# Reading a minibinder's interface with a glutamyl-tRNA reductase dimerisation domain protein

The surface this binder covers is mostly helical, with leucine, isoleucine and alanine side chains lying among charged ones. It belongs to a tetrapyrrole biosynthesis glutamyl-tRNA reductase dimerisation domain-containing protein from Candidatus Giovannonibacteria.

Target sequence: MENNKNKLIEFLKIEKLPAKEREEILEKAEKRLNQVLINVIVENISDEDAIKIKKAMDGSDLRNIEEITAEITSKVPGLANKIEIAITEEMARFRTALNG

Starting minibinder, 94 residues: MSVKEKVRKILQDLLDEVKEKLDSNPDNKFTDDEKKEVRKKARKALDKIAKLNLDELTPEERFEIVIVIVFVIAAASGGSIPSNIISLLIIFLL

Predicted structure:
């Protein structure tokens, strides 16, 4: 936990900030990353498949949500790579915005 | 311990184990046996979480759990998880 958090702090170059400010920045990073993940998935699947995922999300059956999401995302060529690139680019942009 | 806290611990334990396996390999890649083990552990983590009273979570929080599990399984099948991706998955635990 702490080691991985420290790696993100080091990547963002915020080691010297007070602990409270670092935590606020990490929370903002989480929100940006969740947005990026959702956006990449939504942009690469059909509207029909997005509706299936959203309907599964309305329930609390986690296994059902996973099965539907995994089936739909498995049809997208190179989705994991697209997600990795998008996340890496977003965090690099966030680092630039934080440090000028 | 709240449902959200139990979920965080289960996911943290999964991610810590995945990272430890990856760091112990000099090429930072899973062996074929490790790929199967990571996928199996990710599915077991999902099963443990699925037994909790998930009505206490928002739909978005339930989907975040699913994304972490799906992504760990997919990345393990590809043979490695980039370190920056591991760091991002840990953000769900802040």
């Amino acid at each position: 936990m702490e080691n991985n958090k420290n790696k993100l702090i080091e990547f963002l170059k915020i080691e010297k900030l007070p602990a409270k400010e670092r935590e606020e920045i990490l929370e903002k990073a989480e929100k940006r990353l969740n947005q990026v993940l959702i956006n990449v998935i939504v942009e690469n699947i059909s509207d029909e498949d997005a509706i299936k995922i959203k309907k599964a999300m309305d329930g609390s059956d986690l296994r059902n949500i996973e099965e539907i999401t995994a089936e739909i995302t498995s049809k997208v060529p190179g989705l994991a790579n697209k997600i990795e690139i998008a996340i890496t680019e977003e965090m690099a942009r966030f680092r630039t915005a934080l440090n000028g | 311990m709240s449902v959200k806290e139990k979920v965080r611990k289960i996911l943290q334990d999964l991610l810590d184990e995945v990272k430890e396996k990856l760091d112990s390999n000099p090429d930072n890649k899973f062996t074929d046996d490790e790929k199967k083990e990571v996928r199996k552990k990710a599915r077991k983590a999902l099963d443990k979480i699925a037994k909790l009273n998930l009505d206490e979570l928002t739909p978005e929080e339930r989907f975040e759990i699913v994304i972490v599990i799906v992504f760990v399984i997919a990345a393990a099948s590809g043979g490695s998880i980039p370190s920056n991706i591991i760091s991002l998955l840990i953000i769900f635990l802040l």

All structures and outcomes here are a model's predictions, unverified by experiment. Each variant is compared with the parent sequence, meaning the best design so far.

## The first helix and the patch around target Leu62

Q: Binder Asp16, in the first helix, has no lasting contact with the target. What's the verdict on Asp16Lys?

A: Unfavourable, with weaker predicted binding. The variant cannot be placed reliably on the target. Reversing a charge might disturb the binder's own helix, but the contacts offer no explanation.

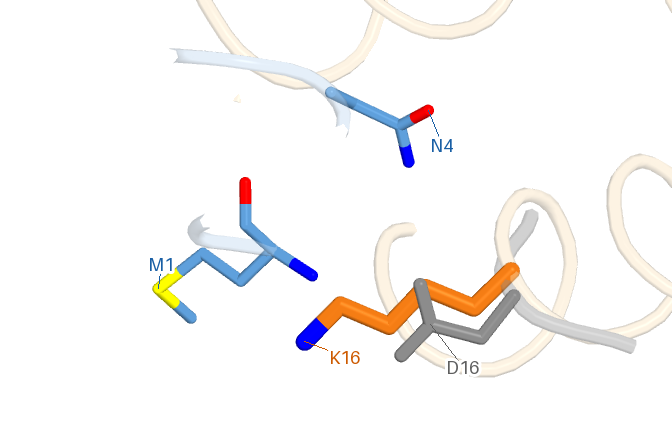
Asp16Lys laid onto the parent's pose near target Met1 and Asn4, with the old side chain gray, the new one orange and target residues blue. The close-ups each come from a single predicted structure, whose polar contacts are dashed; the discussion ignores those that don't recur across predictions.

Q: Binder Leu54 sits in a loop against target Leu62. Which direction does binding move with Leu54Pro?

A: Nowhere; the prediction stays about flat, and Leu54 stays. Proline still meets Leu62, while nearby contacts come and go. Either nonpolar side chain seems able to cover this spot.

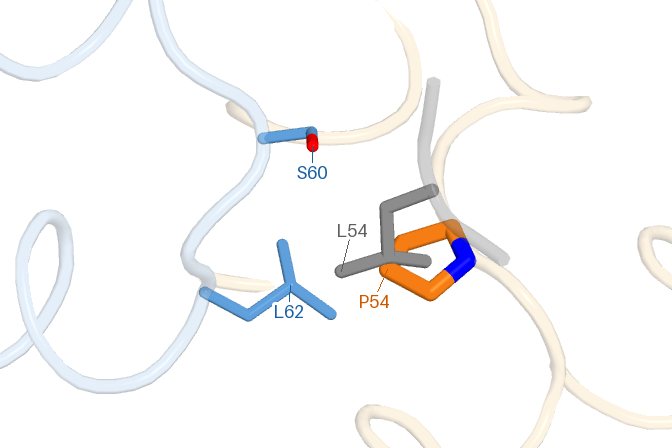
Leu54Pro beside target Ser60 and Leu62.

Q: Binder Phe63, in the third helix, nestles among target Ile38, Ile53, Met57 and Thr69. What's the binding outcome of Phe63Met?

A: A predicted reduction, with no dependable bound arrangement. Methionine is also hydrophobic, but its slim, flexible chain probably fills this patch less well than a broad ring.

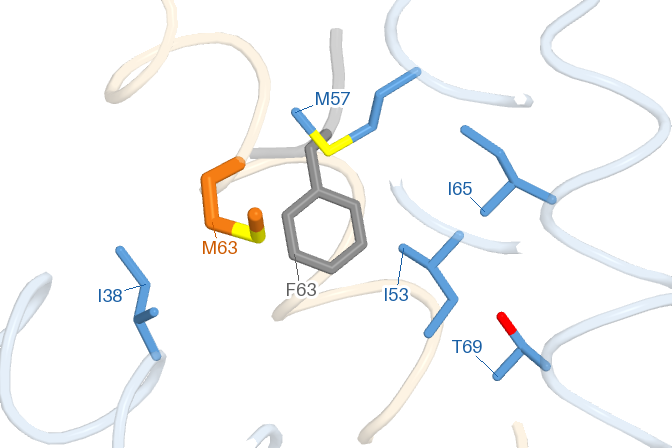
Phe63Met among target Ile38, Ile53, Met57, Ile65 and Thr69.

## Across the third and fourth helices

Q: Binder Ile91, in the fourth helix, rests on target Leu8. Is the Ile91Phe variant better, worse or the same as the parent sequence?

A: Far better in the model, and the change is carried forward. Phe91 only grazes target Met1, while binder Phe92 gains contact with target Glu30. The larger ring may alter how the helix sits, though these contacts hardly explain so large a gain.

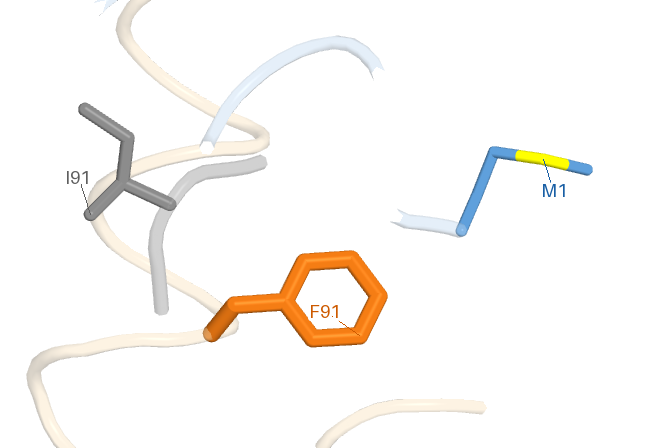
Ile91Phe near target Met1, with the old binder laid onto the new pose.

Q: Binder Val70, in the third helix, touches target Ala70. Is Val70Gln likely to hurt the interaction?

A: No, it is predicted to help, and Gln70 joins the parent sequence. It keeps the alanine contact and adds a hydrogen bond to target Glu66, while binder Leu93 picks up target Leu33. Glutamine probably suits this site because its carbon stem can pack while its amide reaches an acidic partner.

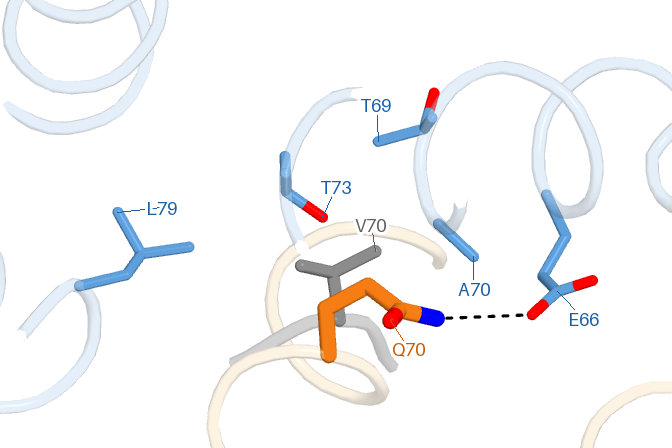
Val70Gln with target Glu66, Thr69, Ala70, Thr73 and Leu79.

Q: Binder Ile90, in the fourth helix, has no consistent target partner in the current parent sequence. What's the verdict on Ile90Ala?

A: Strongly unfavourable, with much weaker predicted binding. Ala90 meets target Asn4, but the losses elsewhere include binder Asn84's hydrogen bond to target Lys7 and binder Leu89's contact with target Ile87. Isoleucine's bulk may support the helix that presents those residues.

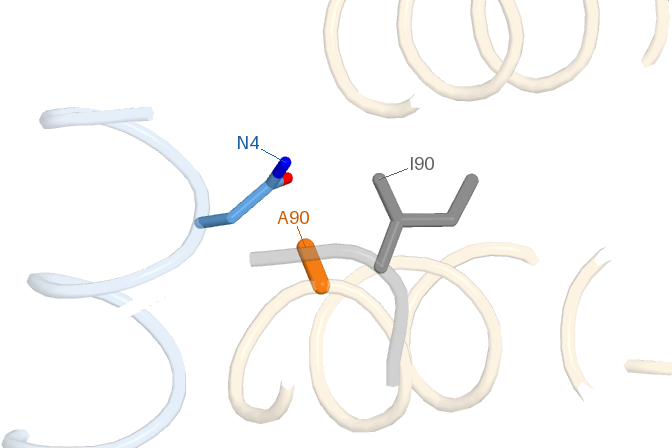
Ile90Ala beside target Asn4.

Q: Further along that helix, binder Phe92 lies against target Glu30. Which way does binding move with Phe92Lys?

A: Sharply downward, in the prediction. Lys92 touches target Glu30 and Leu33 without forming a salt bridge, and binder Phe91 and Leu93 lose target Met1 and Leu33, respectively. The change probably gives up aromatic packing for a charge that finds no firm partner.

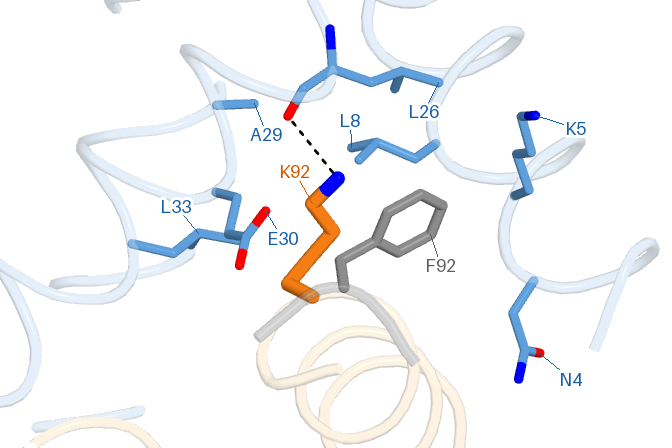
Phe92Lys with target Asn4, Lys5, Leu8, Leu26, Ala29, Glu30 and Leu33.

Q: Binder Ser87, also in the fourth helix, just brushes target Asn4. What's the binding outcome of Ser87Tyr?

A: A large predicted reduction. Tyrosine makes no more of Asn4 than serine does, and distant contacts disappear, including the hydrogen bond from binder Gln70 to target Glu66. Accommodating the ring may shift the whole binder.

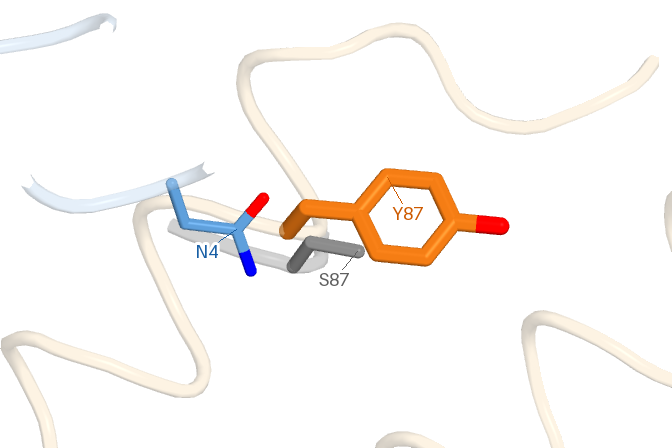
Ser87Tyr beside target Asn4.

## The middle of the third helix and the ends of the fourth

Q: Binder Val66, in the third helix, fits against target Ile65, Glu66 and Thr69. Is Val66Tyr better, worse or the same as the parent sequence?

A: Far worse in the model, which finds no convincing placement for the variant. The helices probably approach too closely here to admit a tyrosine ring.

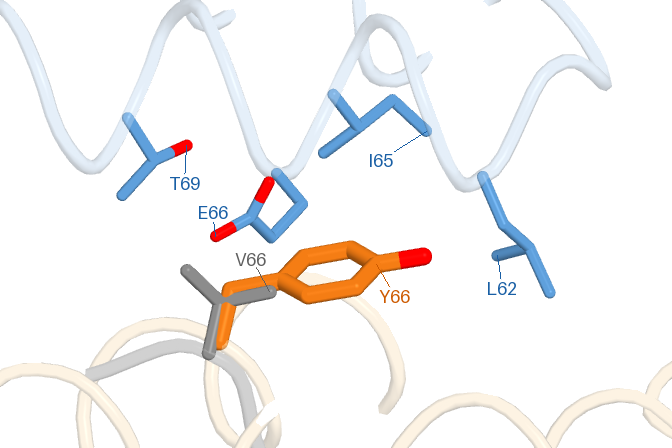
Val66Tyr with target Leu62, Ile65, Glu66 and Thr69.

Q: Binder Leu93, near the end of the fourth helix, contacts target Glu30, Leu33 and Asn34. Is Leu93Phe likely to hurt the interaction?

A: Yes, it is expected to hurt. Phe93 keeps Asn34 and reaches target Leu37, but gives up Glu30 and Leu33. Branched leucine seems to match this surface better than a flat ring.

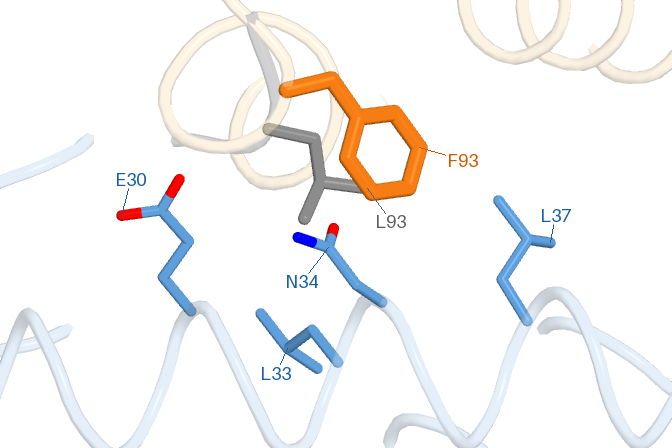
Leu93Phe with target Glu30, Leu33, Asn34 and Leu37.

Q: Back at binder Val66, against target Ile65, Glu66 and Thr69, what's the verdict on Val66Arg?

A: Very unfavourable, with far weaker predicted binding and an uncertain bound position. Arginine could in principle pair with Glu66, but its length and charge probably fit poorly in the space valine occupies.

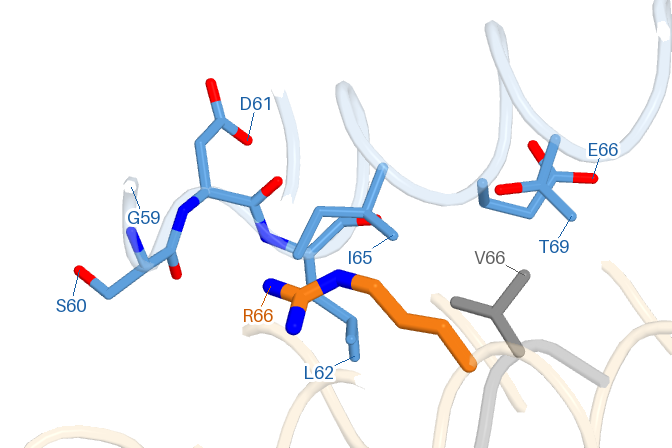
Val66Arg laid onto the parent's pose, with target residues including Leu62, Ile65, Glu66 and Thr69.

Q: Binder Asn84, early in the fourth helix, hydrogen-bonds to target Lys7. Which direction does binding move with Asn84Asp?

A: Steeply downward, as computed. Asp84 forms a salt bridge with Lys7, and binder Phe91 gains target Asn4, so the contacts do not explain the drop. One possibility is that the bridge fails to repay the cost of stripping water from the charges.

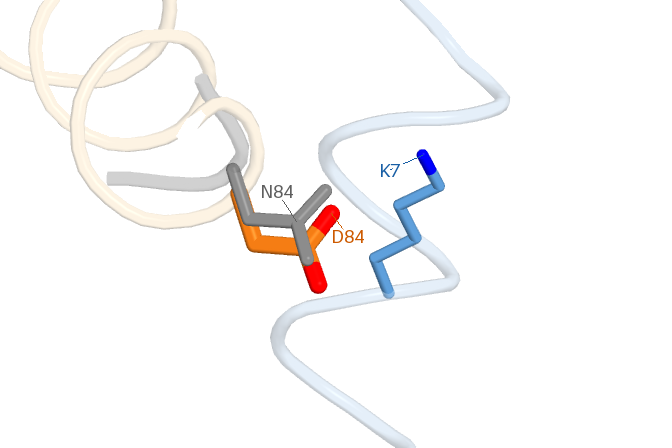
Asn84Asp beside target Lys7.

Q: Binder Val66 still sits on target Ile65, Glu66 and Thr69. What's the binding outcome of Val66Lys?

A: A large predicted reduction, with no trustworthy arrangement of the complex. Tyrosine, arginine and lysine are all longer and more polar than valine, which suggests that this site favours a compact, nonpolar side chain.

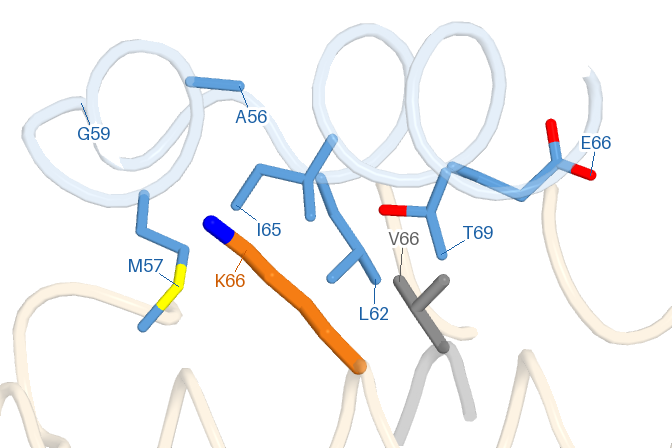
Val66Lys laid onto the parent's pose, with target residues including Met57, Leu62, Ile65, Glu66 and Thr69.

## The patch around target Ala80

Q: Binder Phe71, in the third helix, spans target Ala80, Ile83 and Glu84. Is Phe71Val better, worse or the same as the parent sequence?

A: Worse, by prediction. Val71 reaches only Ala80, and binder Leu93 loses target Leu33. Valine is probably too short to cover the patch.

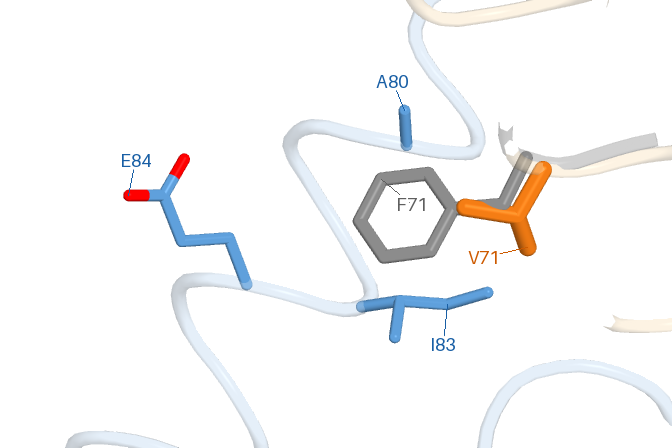
Phe71Val with target Ala80, Ile83 and Glu84.

Q: Starting from the same Phe71 and its contacts, is Phe71Met likely to hurt the interaction?

A: Yes, the model says it likely does. Met71 holds target Ala80 and Ile83 but misses Glu84, and binder Asn84 loses its hydrogen bond to target Lys7. Both replacements suggest that the ring's breadth matters as well as its hydrophobicity.

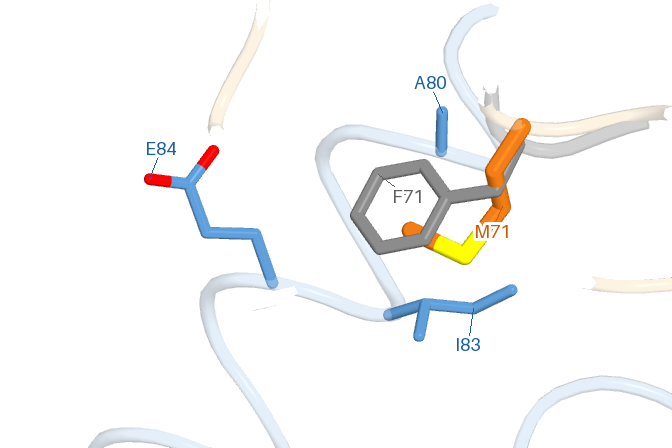
Phe71Met with target Ala80, Ile83 and Glu84.

Q: Binder Gly78, at the end of the third helix, makes no persistent contact with the target. What's the verdict on Gly78Glu?

A: Favourable: predicted binding improves, and the change is kept. Glu78 lies against the target's own Gly78 and Ala80, and hydrogen-bonds to the backbone of target Leu79, Ala80 and Asn81. These last residues begin a helix, where backbone NH groups lack their usual partners. The carboxylate probably caps them and benefits from the partial positive charge at that end of the helix.

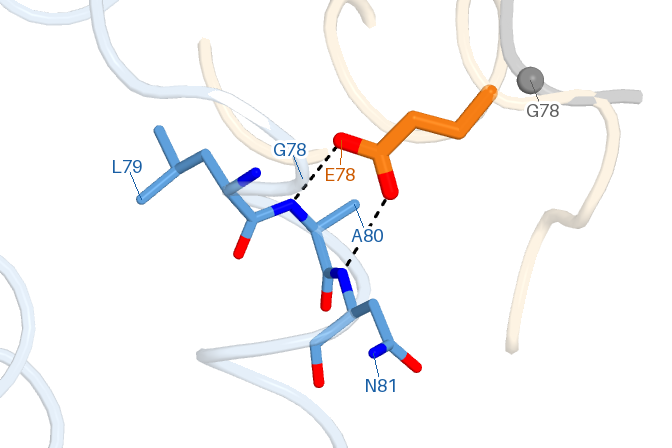
Binder Gly78Glu with target Gly78, Leu79, Ala80 and Asn81.

## The edge beside target Asn4

Q: Binder Ser87 remains in light contact with target Asn4. Which way does binding move with Ser87Asp?

A: Far downward, in the model. Asp87 finds no lasting partner. Binder Phe92 gains target Met91, but binder Ala74 loses target Ala80, binder Ile85 loses target Ile87, and binder Glu78 loses its bond to target Asn81. As with tyrosine, replacing the small serine seems to unsettle distant contacts.

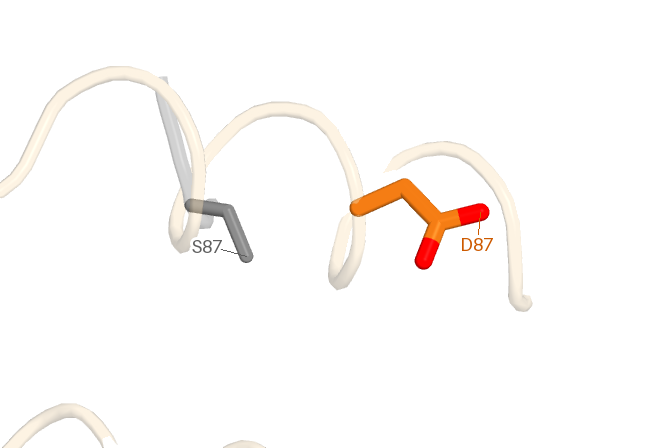
Ser87Asp, with the old binder laid onto the new pose and no target residue near enough to draw.

Q: Binder Ile90 still lacks a regular target contact, but the parent sequence now carries Glu78. What's the binding outcome of Ile90Ala in this setting?

A: Again a large predicted reduction. Ala90 only skims target Asn4. Among several distant shifts, binder Arg43 loses its salt bridge to target Glu66 and binder Leu46 leaves target Arg63. The lost contacts differ from before, which fits an indirect, structural role for isoleucine.

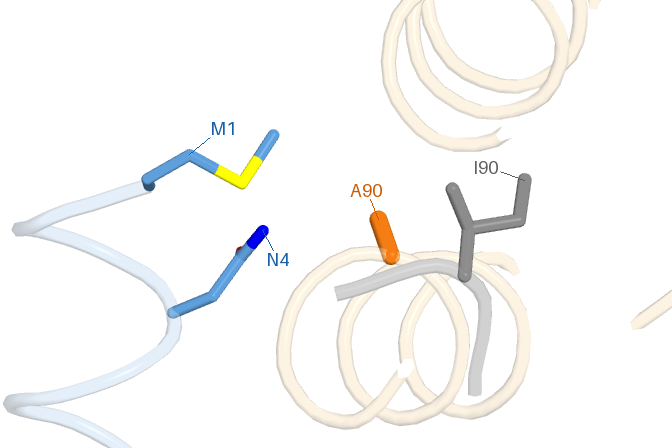
Ile90Ala near target Met1 and Asn4.

## The interface as a whole

The best design is Val70Gln/Gly78Glu/Ile91Phe. It is predicted to bind far better than the starting design, and its interface is modelled with confidence.

Final sequence: MSVKEKVRKILQDLLDEVKEKLDSNPDNKFTDDEKKEVRKKARKALDKIAKLNLDELTPEERFEIVIVIQFVIAAASEGSIPSNIISLLIFFLL

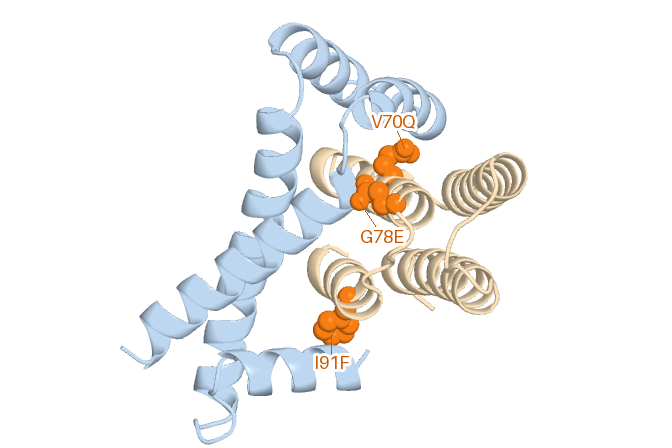
The final complex, with the target pale blue, the binder pale orange and the Val70Gln/Gly78Glu/Ile91Phe side chains as orange spheres.

The predictions favour a binder whose third helix offers hydrophobic side chains of well-matched size: an aromatic Phe63 on target Ile53 and Met57, a compact Val66 against target Ile65, Glu66 and Thr69, and a broad Phe71 over target Ala80 and Ile83. Alongside these, they favour an amide at binder position 70 for target Glu66 and a carboxylate at position 78 for the backbone of target Leu79 to Asn81. The second helix adds salt bridges from Arg43 to target Glu66 and Glu67 and from Asp47 to target Arg63, although no variant changes those residues.

On the binder's fourth helix, the predictions favour phenylalanine at positions 91 and 92, which in the final design together cover target Met1, Lys5, Leu8 and Leu26. They also prefer a neutral Asn84, a small Ser87, a bulky Ile90 and a branched Leu93. They argue against slimming the aromatic residues, putting long or charged side chains at position 66, adding a charge merely because an opposite one lies nearby, and assuming that a residue with little target contact is free to change.